# Nanobody variants against Yarrowia YALI0F30899p

The target is YALI0F30899p from Yarrowia.

Target sequence: MTHHKNNNKDNHDDELYIEVYQKYLEKAQRLIDEHKVLVVALSWSDACEEIKTCLQTIKGELEPFYLELDKEEAMDRVELQKAFVEITSSNAIPSVFVKGKHIGSGEEVMELFHDKKLSEVLAKAGVELPK

Starting nanobody, numbered sequentially: QVQLVESGGGLVQAGGSLRLSCAASGFTSPIILFAWFRRAPGKEREFVAAIANRAGITFYTDSVKGRFTISRDHAKNTVSLQMNSLRPEDTAVYYCAAKDLRKSTDKEINYWGQGTRVTVSA

Modelled complex:
Amino acid sequence: MTHHKNNNKDNHDDELYIEVYQKYLEKAQRLIDEHKVLVVALSWSDACEEIKTCLQTIKGELEPFYLELDKEEAMDRVELQKAFVEITSSNAIPSVFVKGKHIGSGEEVMELFHDKKLSEVLAKAGVELPK
Amino acid sequence: QVQLVESGGGLVQAGGSLRLSCAASGFTSPIILFAWFRRAPGKEREFVAAIANRAGITFYTDSVKGRFTISRDHAKNTVSLQMNSLRPEDTAVYYCAAKDLRKSTDKEINYWGQGTRVTVSA
């Protein structure tokens, strides 16, 4: 007889897991609010390196904060990823936030960049860019 | 104003199935969780199941795991609880509930429905 088990929930009852899930939602929101530019990233990802290169071409001092999930402790990595999926409705990485607003996935940001619209979107989000 | 309206309760024989539905409307802020709670006669309200509104992660109390399934239909704006292999101890008033990220303490449910009665006969 096969016992169904969810590895994410095996150590505690689900009521405790709900509290953990909610605390990580609050942590993710705090990270979004605390940084002018937040990039949810993986340190080994080519798509994330592409975003780093793209943002470096924007004139101004953006100073993006790269939250590299693969460098977080295992529980933080798993729970923060769940939290960002809830906040954005997407599991895409990289994911870019500017002044508290979700600008898009790495692909969406690169499309804006190639269409020469990224600076306009950053300005509308509240980032001041030099001429 | 947020409204949660349950339906689908009734009388069912042990071993039977029942599907509860909760129509949700009026949200002006992000809801992070929908849940079902139940209150048996003479007992305190207890958690049954929850679902993360967008991420879809599900949570269950141990006594219903494998028998109950919570689901979310974004198009119809409903939350459902499929209850299979029902037992007399599942007899209770079942309440739909929702939690808002920005309005509550860690454990407090923000919104409650009126409840729907489920009776499981031996």

All structures and binding changes here are computed predictions, not measurements.

## 1. Serine in place of Ala52

The binder's Ala52, in CDR2, rests against target Tyr21. With serine, predicted binding is essentially unchanged, and the starting sequence remains the working design. Serine keeps the contact, probably because it is also small, and neighbouring Asn53 gains a backbone hydrogen bond to target Glu86.

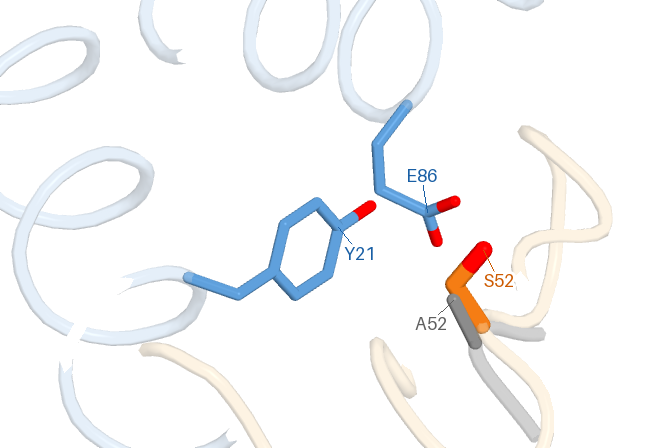
Serine (orange) in place of Ala52 (gray), with target Tyr21 and Glu86 in blue. Here and below, any dashes link polar atoms that lie close in one sampled model; the text follows the consensus of the predictions, so the two can differ.

## 2. Tyrosine in place of Phe59

Phe59, in CDR2, packs against target Asp14, Tyr17, Ile18 and Tyr21. The tyrosine variant is predicted to bind more weakly and is set aside. It has no reliable modelled pose, but burying a hydroxyl in this largely hydrophobic patch may be costly.

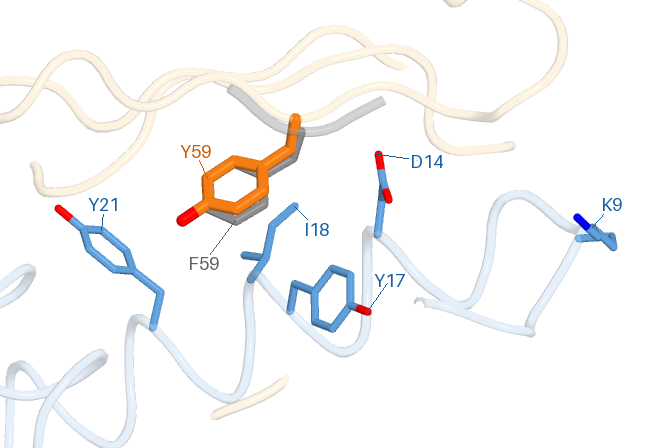
Tyrosine in place of Phe59, with target Asp14, Tyr17, Ile18 and Tyr21.

## 3. Methionine in place of Ala52

This round lengthens the CDR2 side chain touching target Tyr21. The nanobody is predicted to bind more weakly, so alanine stays. The new contacts are uncertain, though tolerance of serine but not methionine suggests limited room.

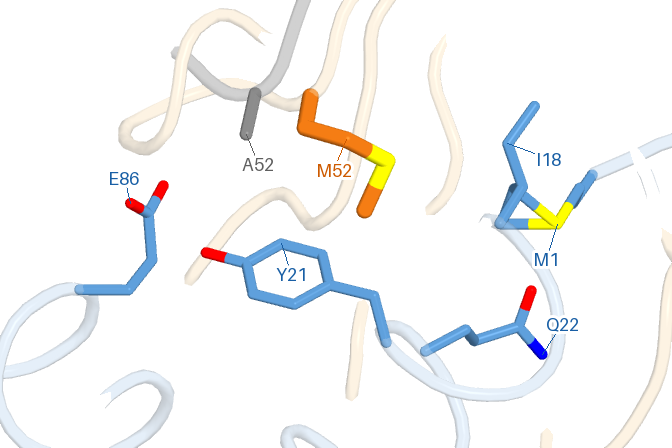
Methionine in place of Ala52, with target Ile18, Tyr21, Gln22 and Glu86.

## 4. Glycine in place of Phe59

Glycine removes the binder ring that covers target Asp14, Tyr17, Ile18 and Tyr21. Predicted binding is weaker, and phenylalanine is retained. The complex cannot be modelled with confidence, but lost hydrophobic packing is a plausible cause.

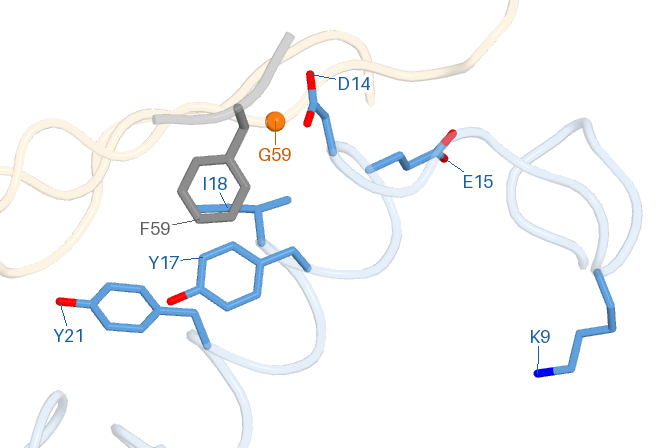
Glycine in place of Phe59, with target Asp14, Tyr17, Ile18 and Tyr21.

## 5. Leucine in place of Ile32

Ile32, in CDR1, touches target Leu25. With leucine, the nanobody is predicted to bind more weakly, and the replacement is dropped. No dependable pose emerges; because the two residues are isomers, shape probably matters here as well as hydrophobicity.

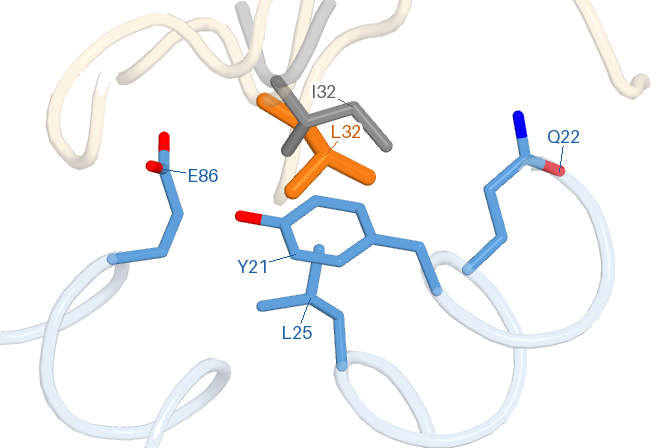
Leucine in place of Ile32, with target Tyr21, Gln22, Leu25 and Glu86.

## 6. Glycine in place of Asp106

Asp106, in CDR3, only grazes target Glu26. The glycine variant is predicted to bind more tightly and becomes the working design. Its backbone forms a hydrogen bond to Glu26, and removing a negative charge beside that glutamate likely relieves repulsion.

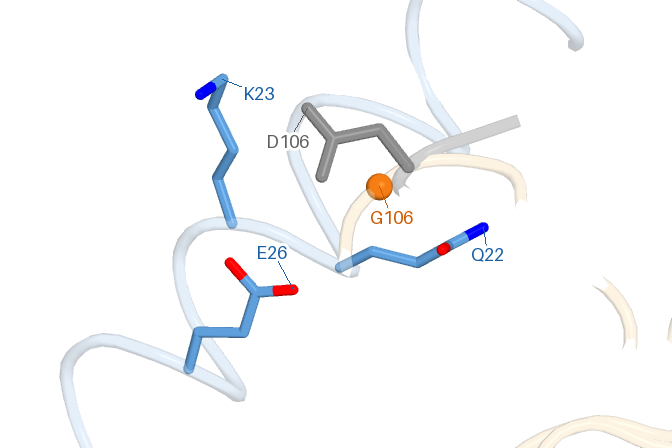
Glycine in place of Asp106, with target Gln22, Lys23 and Glu26.

## 7. Histidine in place of Arg54

Arg54, in CDR2, lies against target Glu86 and hydrogen-bonds to it through its own backbone. It also bonds to target Ser89 and the backbones of Glu86 and Ile87. Histidine leaves predicted binding about the same, so arginine stays. The bonds to the target backbone disappear, but the others persist, and new packing against Ser89 may compensate.

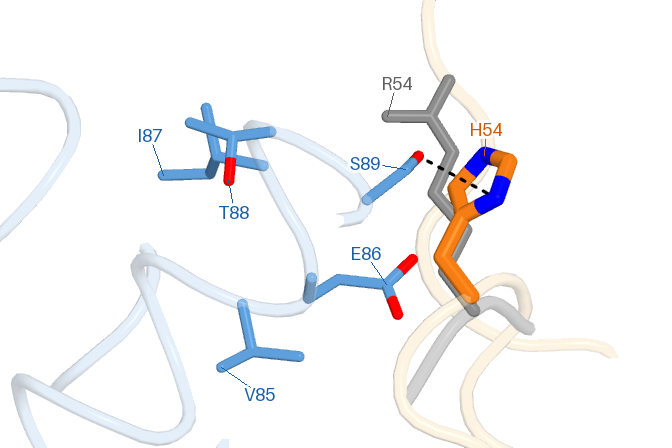
Histidine in place of Arg54, with target Glu86, Ile87 and Ser89.

## 8. Tyrosine in place of Ile109

Ile109, in CDR3, has no consistent contact with the target. With tyrosine, the nanobody is predicted to bind more tightly, and the replacement is carried forward. Tyr109 only brushes target Ile18 and Gln22, while binder Gly106 loses its hydrogen bond to target Glu26, so the contacts do not explain the gain.

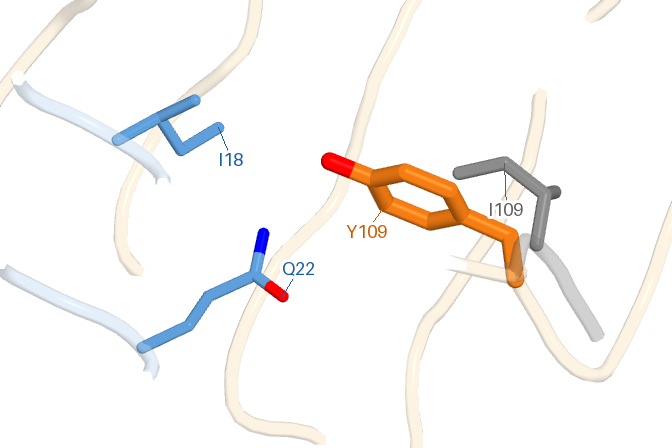
Tyrosine in place of Ile109, with target Ile18 and Gln22.

## 9. Phenylalanine in place of Ile32

In the working design, Ile32 contacts target Leu25 and Glu86. Phenylalanine gives tighter predicted binding and is adopted. It keeps both contacts and adds target Tyr21 and Gln22, although binder Leu33 and Lys99 lose their respective packing against those two residues. The broad ring probably fills this surface better than isoleucine or leucine.

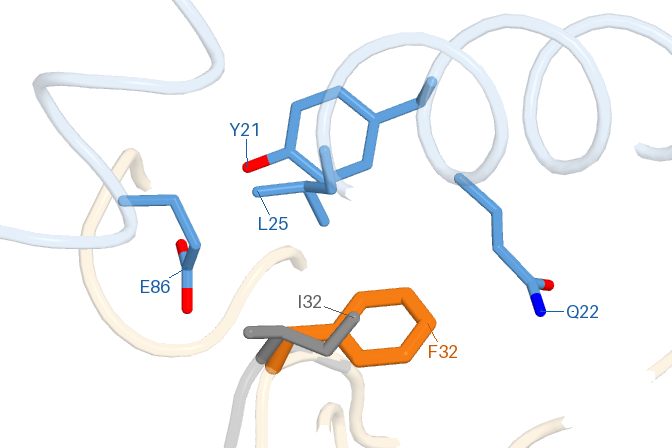
Phenylalanine in place of Ile32, with target Tyr21, Gln22, Leu25 and Glu86.

## 10. Tryptophan in place of Ile57

Ile57, in CDR2, sits against target Tyr21 and Lys82. The tryptophan variant is predicted to bind more weakly and is not kept. It preserves both contacts, reaches target Val85 and hydrogen-bonds to Tyr21. These additions do not account for the decline, though the bulky ring may fit awkwardly.

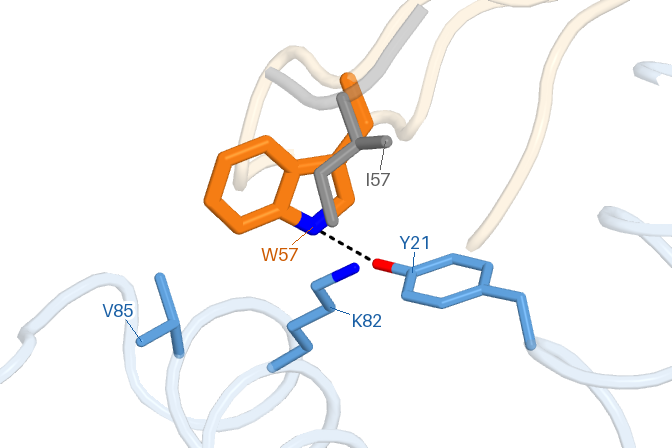
Tryptophan in place of Ile57, with target Tyr21, Lys82 and Val85.

## 11. Valine in place of Ala55

Ala55, in CDR2, meets target Glu86 through packing and a backbone hydrogen bond. Predicted binding weakens with valine, so alanine remains. Valine keeps these interactions and adds target Tyr21 and Val85, but binder Ile57 loses contact with Tyr21, suggesting that the branched side chain crowds its neighbour.

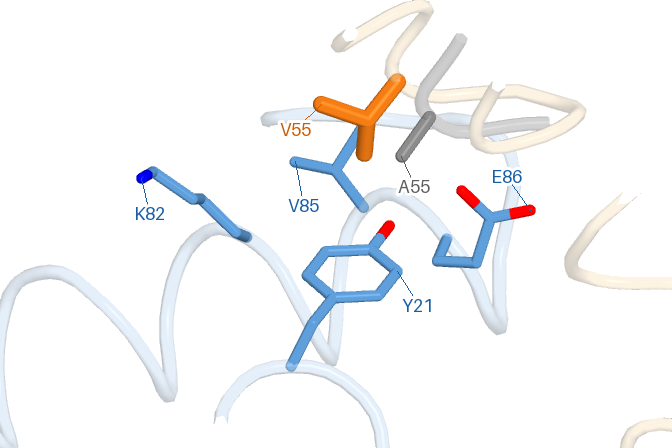
Valine in place of Ala55, with target Tyr21, Val85 and Glu86.

## 12. Histidine in place of Phe32

The binder's Phe32 spans target Tyr21, Gln22, Leu25 and Glu86. With histidine, the nanobody is predicted to bind far more weakly, and phenylalanine stays. Histidine loses the Tyr21 contact, while binder Lys99 regains packing against Gln22. A smaller, more polar ring seems poorly suited to the nonpolar surfaces of Tyr21 and Leu25.

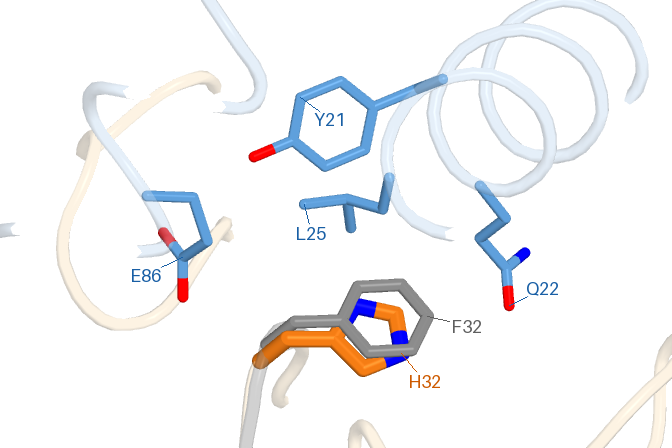
Histidine in place of Phe32, with target Tyr21, Gln22, Leu25 and Glu86.

## 13. Asparagine in place of Lys107

Lys107, in CDR3, packs against target Glu19 and forms a salt bridge with it. The asparagine variant is predicted to bind about as tightly, leaving the working design unchanged. It retains the packing and exchanges the salt bridge for a hydrogen bond, so the charge appears dispensable.

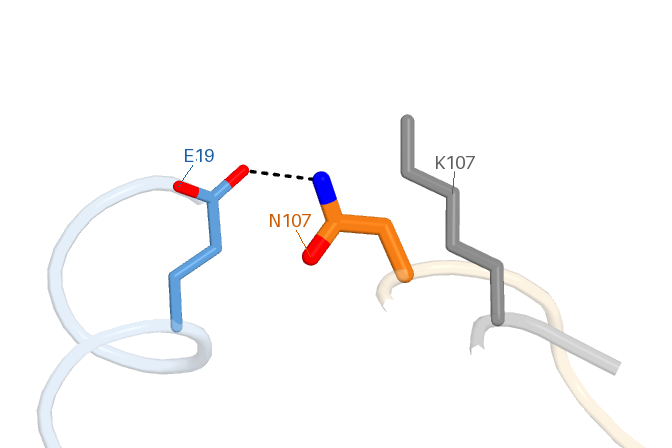
Asparagine in place of Lys107, with target Glu19.

## 14. Glycine in place of Lys107

This round removes the binder side chain paired with target Glu19. Predicted binding hardly moves, and lysine is kept. Glycine makes no lasting target contact, which suggests that the pairing contributes little, perhaps because water competes for both charges.

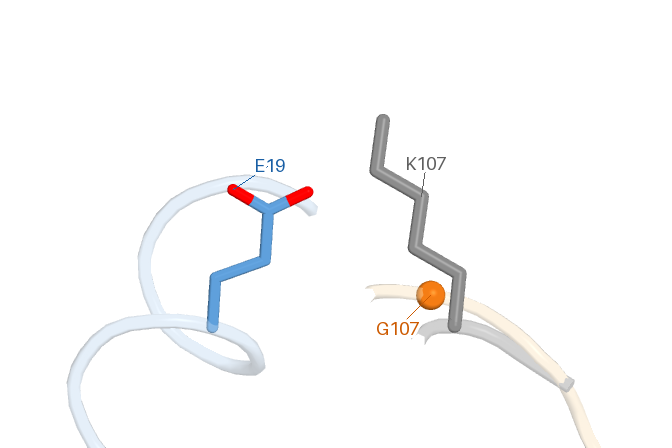
Glycine in place of Lys107, with target Glu19.

## 15. Tyrosine in place of Gly106

In the working design, Gly106 makes only marginal contact with target Gln22. Tyrosine gives similar predicted binding and is not adopted. It packs against target Glu19, Gln22, Lys23 and Glu26 and hydrogen-bonds to Glu26, without evident benefit. Since two very different neutral residues fare alike, the gain in round 6 probably reflects removal of the aspartate.

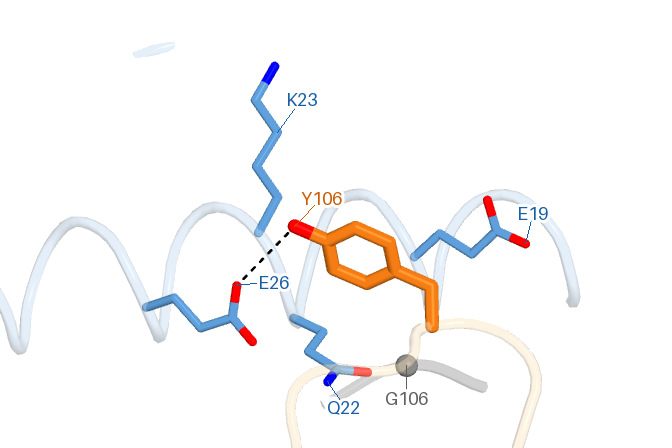
Tyrosine in place of Gly106, with target Glu19, Gln22, Lys23 and Glu26.

## The final design and what the predictions favor

The best design combines Phe32, Gly106 and Tyr109. It has a confidently modelled interface and is predicted to bind far more tightly than the start.

Final sequence: QVQLVESGGGLVQAGGSLRLSCAASGFTSPIFLFAWFRRAPGKEREFVAAIANRAGITFYTDSVKGRFTISRDHAKNTVSLQMNSLRPEDTAVYYCAAKDLRKSTGKEYNYWGQGTRVTVSA

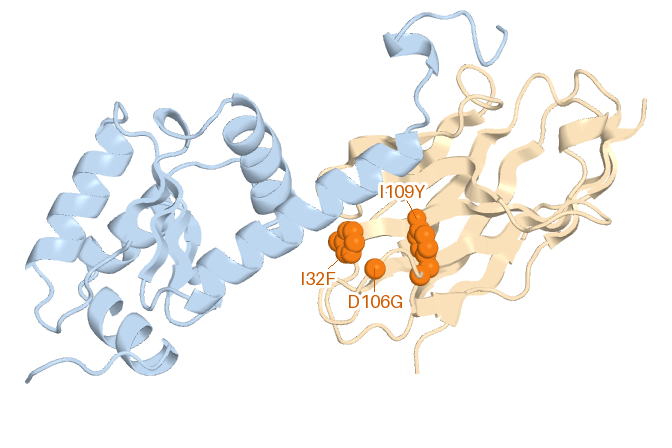
The final complex, with the target pale blue, the binder pale orange and the side chains that differ from the start as orange spheres.

The predictions favor nonpolar aromatic rings against the target helix bearing Ile18, Tyr21 and Leu25. Phenylalanine is the best residue tried at binder positions 32 and 59, where more polar rings and smaller side chains fare worse. Nearby, CDR2 does best with small residues at 52 and 55 and isoleucine rather than tryptophan at 57, while the backbone at 54 and 55 holds target Glu86. Framework residues Phe47, Tyr60 and Lys65 also contact the target but are untested.

In CDR3, the predictions favor a neutral residue over aspartate at 106, near target Glu26, and tyrosine at 109 for reasons that remain unclear; position 107 is tolerant. They argue against adding bulk to CDR2, even where it creates new contacts.